# Nanobody substitutions against a Helicobacter DUF2147 domain-containing protein

Target sequence: MKKVLFLMIATLSLRAVDVDGFYKVPNFLMYKGAYVYAFNYHGQMLAYGVANLNNTPAKKDTCNPNKKLRTRSDKGVIFLKDLRISNTKLEGGISYNFQDCFQYYTKGEILQNGDLKLTFSLDSTFVFAKSVIWHRLSESEIKELHLEPFSFDEVIKTLQDK

Starting nanobody, numbered sequentially along the chain: QVQLQQSGGGLVQAGGSLRLSCAASGRTFSSYSFGWFRQAPGKEREFVGGINHDLNTTTYADSVRGRFTISRDDAKATVYLQMNSLKPEDTAVYYCATDNRGYSITTLSGRLIWGQGTQVTVSS

The predicted pose of the binder on its target:
């Protein structure tokens, strides 16, 4: 009967890492950073901006290739999508950068301290890709910055845009 | 500003080997990522393989994996493409390329620094 008992132990599975939270995107190269909210949506990581690092107002998406999207805010809009979560790996994603209006192939890793190492590339080879660390904010940092998530219902509607 | 000078190449029989070199000049070699590309007549330029500095990875196209090897020599500021078991379909002009700024995620095609190209011809 010892064989039956060990079969039940063999059903142990990996658990998904909790990614939901606020992150600080640093200034990087010529790009301004932001505070973003990232969350698990049906096994994919989605993210949207909540505030600028220097408390400047949200801007409009004025250079979007789709003219109908050019009046939308650059906050509360999903810019990171299709990024599948597999254990600590993040794969197959697409990100839209409001500052240059390009899409980027995106992959990454959830680090042990809860930060995200995200890697962005204009093409699928990742030969010229660059990596950025998104710092996961603590509860005290969130409170001090007065960060609030946007309405989920309103944010998720933007998923079918770009 | 970085400049890339290619060398190597030429005519070789199928099954033979060649080594292409891409010598970088300018400021910093060790912080740059490098790609090898090729273009056959009448075809679009295609990726062959590359070294990404930030990711510490080396990647190859499926058509060359196991036959081609990329290496770098930081002391000589040079990237190599070792091509073994060459086939007639490997005939092309080969180019090395690097990011003009070494880490730009906004790279447009005009922001890459390209070598001058090296003809490789593989006879059957």
């Amino acid at each position: 009967m010892k064989k039956v008992l060990f079969l039940m132990i063999a059903t142990l599975s990996l658990r998904a890492v909790d990614v939901d939270g606020f992150y600080k995107v640093p200034n990087f190269l010529m790009y301004k950073g932001a505070y973003v909210y990232a969350f698990n949506y049906h096994g994919q990581m989605l993210a949207y901006g909540v505030a600028n690092l220097n408390n400047t107002p949200a801007k409009k998406d004025t250079c979007n290739p789709n003219k109908k999207l050019r009046t939308r805010s650059d906050k509360g809009v999903i810019f990171l999508k299709d990024l599948r979560i597999s254990n600590t790996k993040l794969e197959g994603g697409i990100s839209y950068n409001f500052q240059d209006c390009f899409q980027y192939y995106t992959k990454g890793e959830i680090l042990q301290n809860g930060d995200l190492k995200l890697t962005f590339s204009l093409d699928s080879t990742f030969v010229f890709a660059k990596s950025v660390i998104w710092h996961r904010l603590s509860e005290s940092e969130i409170k001090e910055l007065h960060l609030e998530p946007f309405s989920f219902d309103e944010v998720i509607k933007t998923l079918q845009d770009k | 500003q970085v400049q890339l000078q290619q060398s190597g190449g030429g005519l070789v029989q199928a099954g033979g080997s060649l080594r292409l070199s891409c010598a970088a000049s300018g400021r910093t070699f060790s912080s740059y990522s490098f790609g090898w590309f090729r273009q056959a007549p009448g075809k679009e330029r295609e990726f062959v393989g590359g070294i990404n500095h930030d990711l510490n990875t080396t990647t190859y196209a499926d058509s060359v994996r196991g036959r081609f090897t990329i290496s770098r020599d930081d002391a000589k500021a040079t990237v190599y493409l070792q091509m073994n078991s060459l086939k007639p379909e490997d005939t092309a002009v080969y180019y090395c390329a690097t990011d003009n700024r070494g880490y730009s995620i906004t790279t447009l095609s005009g922001r890459l620094i390209w070598g001058q190209g090296t003809q490789v011809t593989v006879s059957s």

All structures and binding outcomes below were predicted by computation, with no experimental measurement behind them.

## N52→S

Binder N52, in CDR2, hydrogen-bonded to the backbone of target F126, V127 and A129 and packed against V127. Predicted recognition of the target by the N52→S mutant was about equal to that of the starting template, which was retained.

Serine kept only the V127 contacts. Elsewhere, binder S33 gained a bond to the V127 backbone and binder D99 a salt bridge to target K130, while binder G102 and Y103 each lost a contact. These changes may have balanced out.

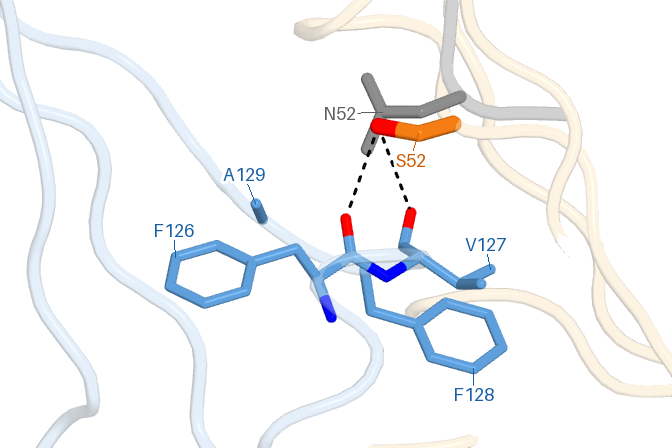
N52→S beside target F126, V127, F128 and A129, with the old side chain gray, the new one orange and target residues blue. These views use one predicted model apiece and draw its polar contacts as dashes; the text follows the consensus of the predictions, so the two can differ.

## L55→Y

Binder L55, in CDR2, packed against target T119. The predicted affinity of the L55→Y mutant fell far below that of the template.

The mutant could not be placed reliably on the target. The larger, more polar tyrosine may not have fitted where leucine lay against the strand.

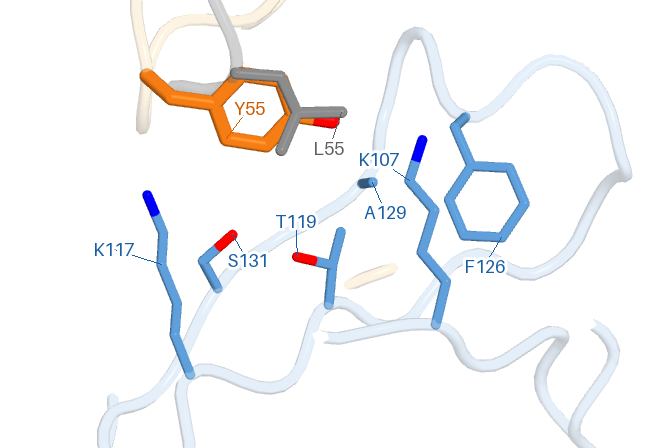
L55→Y near target K107, T119, F126 and S131.

## D54→W + T98→L + I105→M

Binder D54, in CDR2, formed a salt bridge with target K130. In CDR3, T98 grazed target F128, while I105 packed against target Y31 and bonded through its backbone to Y104. This mutant was dropped, as it was predicted to bind worse than the template.

No dependable complex emerged. Tryptophan could not have kept the salt bridge, a plausible cost, although the three substitutions were not separated.

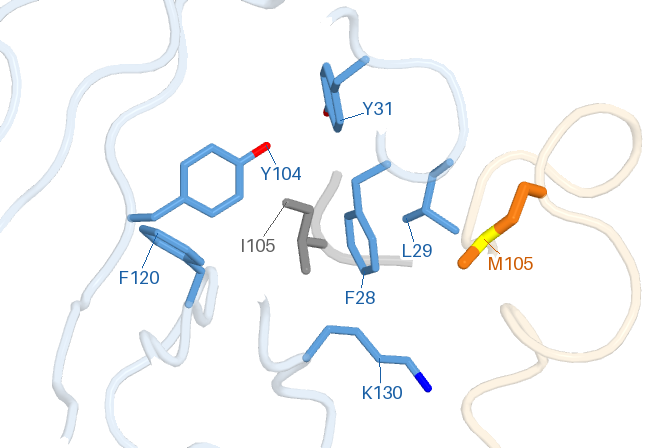
I105→M near target L29, Y31 and Y104, with the mutant superposed on the template's pose.

## G35→K + D54→R + T106→I

Binder G35, in CDR1, lay at the edge of contact with target V127 and F128, and D54 paired with K130. Binder T106, in CDR3, brushed target Y31, D100, Y104 and L122. The modelled interface was far poorer than the template's.

The binding orientation became uncertain. Arginine would have faced K130 with a like charge, and lysine would have brought bulk and charge to a hydrophobic patch. Either could have contributed.

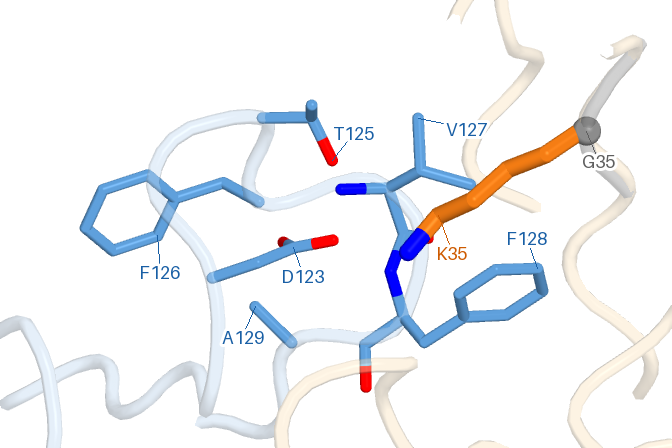
G35→K near target V127 and F128, with the mutant superposed on the template's pose.

## D99→V + T106→M

Binder D99, in CDR3, lightly touched target F128, and T106 had only the marginal contacts just described. Predicted recognition was poorer in this mutant than in the template.

No reliable pose was found, and the sparse original contacts did not explain the loss.

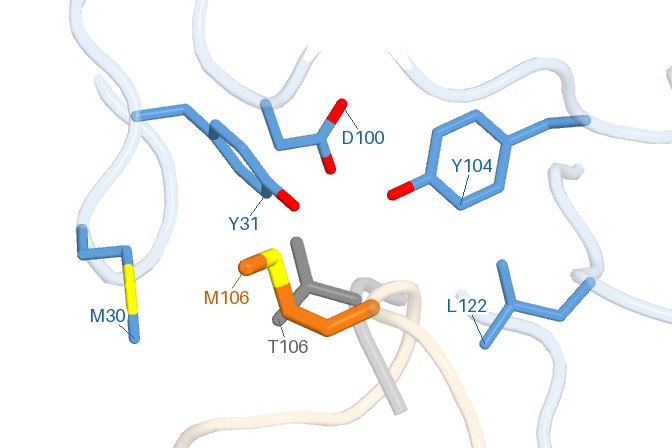
T106→M near target Y31, D100, Y104 and L122.

## R101→F

Binder R101, in CDR3, made only glancing contact with target M30. The predicted affinity of the R101→F mutant rose far above that of the template, and it became the new template.

The pose shifted, and F101 packed against target K130. Binder S31 gained a backbone hydrogen bond to K130, S33 bonded to the V127 backbone, and R111 formed a salt bridge with target D100. Binder G102 lost its bond to K130, and Y103 left target L29. Phenylalanine probably helped by removing a positive charge near K130 and offering a flat surface to that lysine's aliphatic stem.

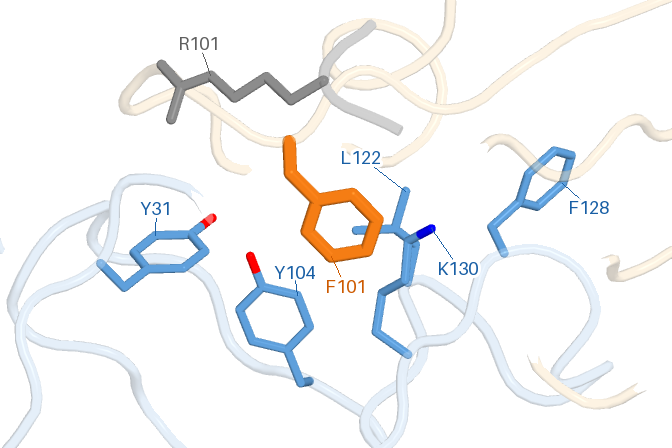
R101→F near target Y31, F128 and K130, with the earlier binder superposed on the mutant's pose.

## N56→D + S104→K + S109→E

Binder S104, in CDR3, packed against target C63, whereas N56 in CDR2 and S109 in CDR3 had no persistent target contact. This mutant was predicted to bind better and was kept as the template.

K104 packed against both C63 and target D100, while D56 and E109 still made no stable contact. A long, positive side chain plausibly suited the acidic D100, but indirect effects of the other two substitutions could not be excluded.

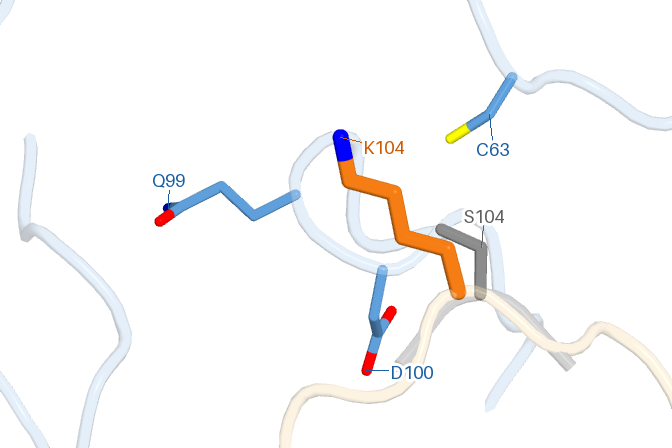
S104→K beside target C63, Q99 and D100.

## G35→S + A97→Y + L112→I

Binder G35 skirted target V127 and F128. In CDR3, A97 grazed F128 and L112 packed against it. The mutant's computed interface was far worse than that of the template.

No convincing complex was obtained. All three positions bordered F128, so added bulk or altered branching may have spoiled the space that received its ring.

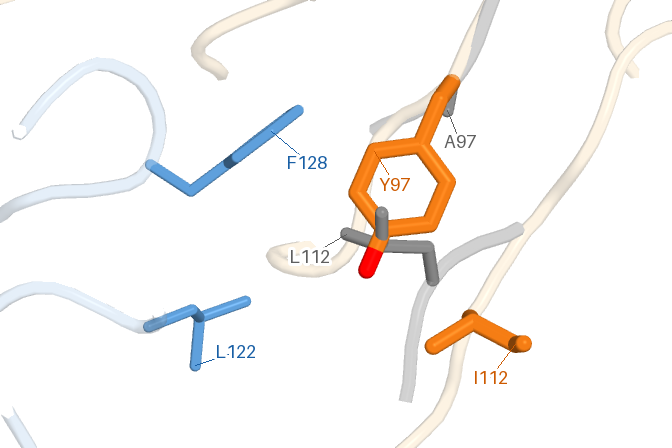
L112→I and A97→Y near target L122 and F128, with the mutant superposed on the template's pose.

## K104→G

Binder K104 packed against target C63 and D100. In the K104→G mutant, predicted recognition was poorer than in the template.

Glycine made a backbone-to-backbone hydrogen bond with D100 but lost the side-chain packing, and binder G102 lost a backbone bond to target Y31. This single substitution suggested that the lysine side chain contributed, through its contacts or by steadying the loop.

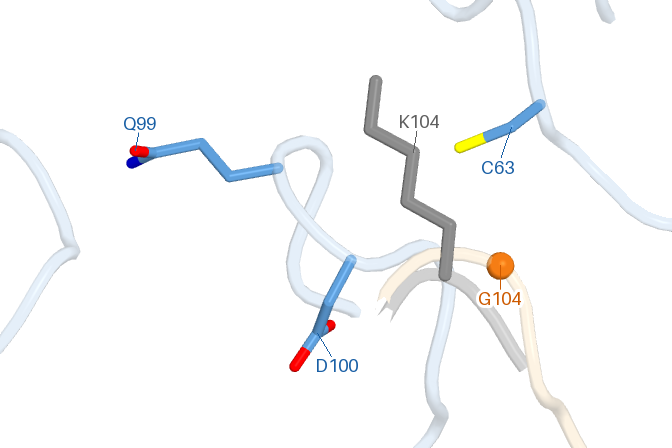
K104→G beside target C63, Q99 and D100.

## I105→V + L108→I

Binder I105 by then only brushed target D100 and F102, and L108, also in CDR3, packed against target L122 and D123. The mutant's predicted affinity rose above that of the template, which it replaced.

V105 remained peripheral, while I108 kept both contacts and added target F128. Binder T106 lost its packing against target C101. Isoleucine's branching may have fitted better between L122 and F128, though neither substitution was tested alone.

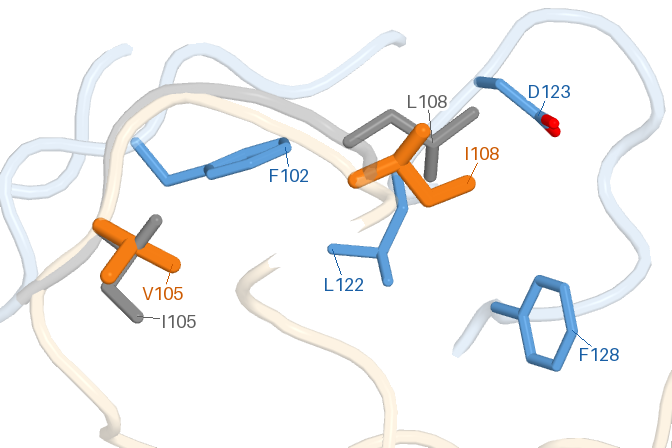
L108→I and I105→V near target F102, L122, D123 and F128.

## G50→E

Binder G50, in CDR2, was marginally in contact with target V127. The G50→E mutant was dropped, with far worse predicted binding than the template.

Its position on the target was poorly defined. Glycine probably left room for V127, whereas glutamate would have crowded that hydrophobic residue with a charged group.

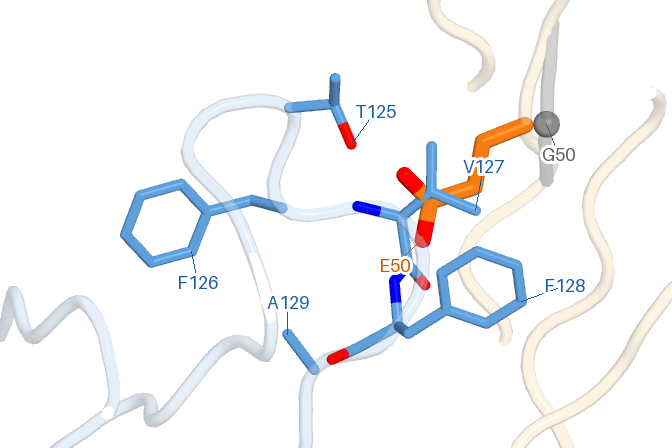
G50→E near target T125, V127 and F128, with the mutant superposed on the template's pose.

## F101→R + G102→S + I108→L

Binder F101 packed against target L29, M30 and K130, the G102 backbone bonded to target Y31, and I108 touched L122, D123 and F128. The modelled interface of this mutant was worse than the template's.

R101 sat close to the like-charged K130, S102 held no lasting contact, and L108 lost F128. Binder D54, K104 and R111 also lost contacts, which new packing of binder Y103 against target M30, Y31 and D100 apparently did not offset. Repulsion at position 101 fitted the earlier single substitution but was not isolated here.

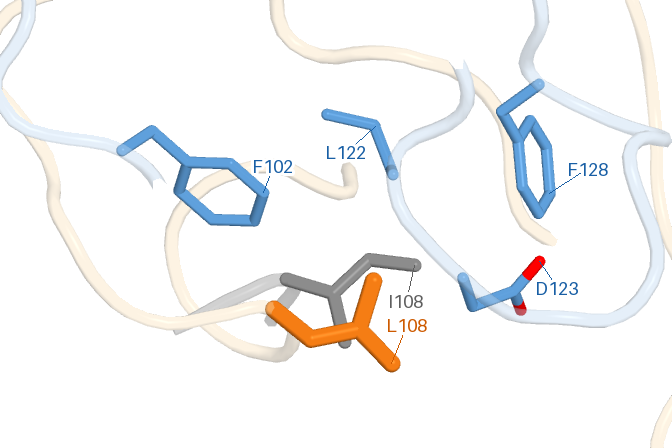
I108→L near target L122, D123 and F128.

## F34→Y + F101→Y + T106→P

Binder F34, in CDR1, grazed target V127 and F128. F101 lay against L29, M30 and K130, and T106 against target P65. Predicted recognition was poorer in this mutant than in the template.

All three new residues kept their predecessors' contacts, but binder I108 lost F128. Proline or the added hydroxyls may have displaced CDR3, although the contacts did not identify a cause.

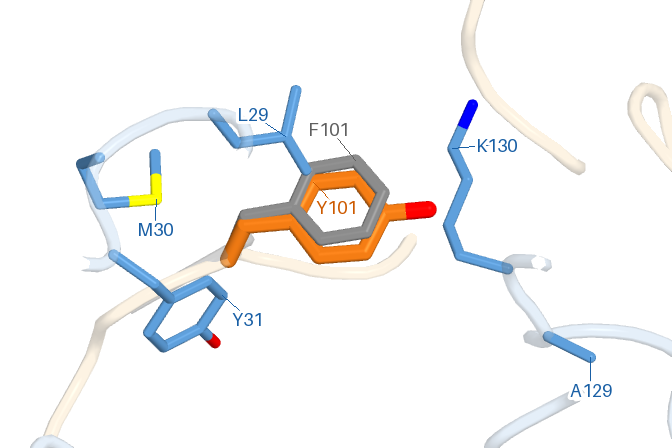
F101→Y beside target L29, M30, Y31 and K130.

## F34→V + L55→A + D99→E

Binder F34 bordered target V127 and F128, L55 packed against T119, and D99 now packed against L122. The mutant's predicted affinity sank far below that of the template.

V34 stayed marginal, A55 lost T119, and E99 packed against F128 instead of L122, as did binder S33. Binder D54 lost its K130 packing and its bond to the target S131 backbone, and F101 left M30. Alanine may have been too short to anchor CDR2, but the other substitutions could also have contributed.

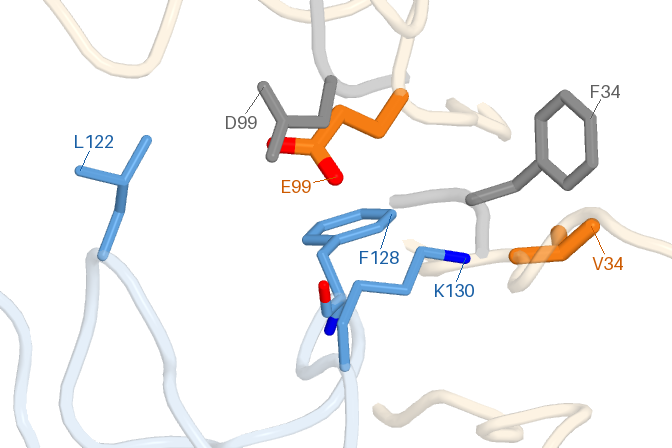
D99→E and F34→V near target L122, F128 and K130.

## S31→D + G102→S + I108→L

The backbones of binder S31 (CDR1) and G102 bonded to target K130 and Y31, respectively, and I108 packed against L122, D123 and F128. This mutant was predicted to bind worse than the template and was dropped.

D31 preserved the backbone bond. S102 and binder R111 lost their bonds to Y31, and L108 again lost F128. These losses recurred in both mutants carrying G102→S + I108→L, implicating the pair without distinguishing its members.

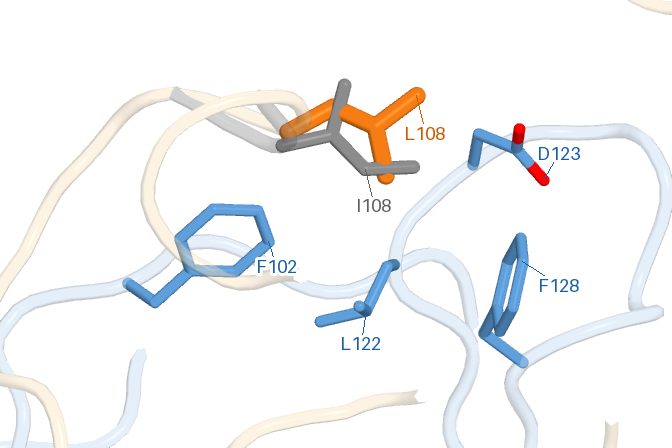
I108→L beside target F102, L122, D123 and F128.

## Final design and target preferences

The best design carried N56→D + R101→F + S104→K + I105→V + L108→I + S109→E. It had a confidently modelled interface and was predicted to bind far better than the starting nanobody.

Final sequence: QVQLQQSGGGLVQAGGSLRLSCAASGRTFSSYSFGWFRQAPGKEREFVGGINHDLDTTTYADSVRGRFTISRDDAKATVYLQMNSLKPEDTAVYYCATDNFGYKVTTIEGRLIWGQGTQVTVSS

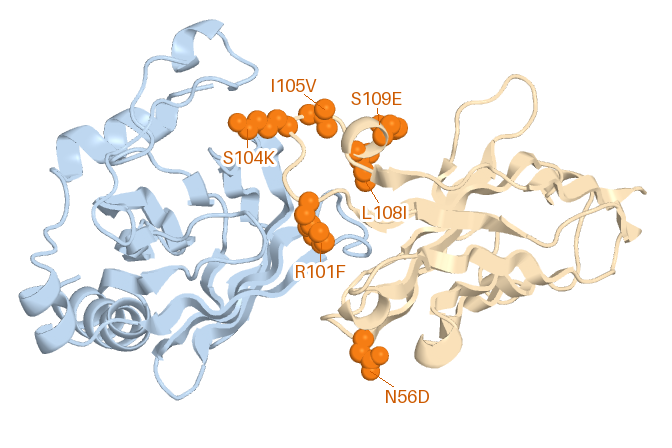
The final complex, with the target pale blue, the binder pale orange and side chains differing from the start as orange spheres.

The predictions favored a hydrophobic cradle for target V127 and F128, formed by binder F37, F47, I108 and L112, with glycine at 50 and probably at 35 leaving room. Binder S33 and N52 supplied polar groups to the adjoining target backbone, and serine was tolerated at 52. Target K130 was best met by acidic D54, aromatic F101 and the S31 backbone, while target T119 suited a medium aliphatic residue such as L55. Around target D100 and Y31, the predictions favored long basic side chains at binder 104 and 111, with glycine at 102.

They disfavored positive charge near K130, tyrosine at 55, removal of the side chain at 104, and added bulk or charge beside V127 and F128. The evidence was clearest at binder positions 50, 55, 101 and 104, where single substitutions changed the outcome.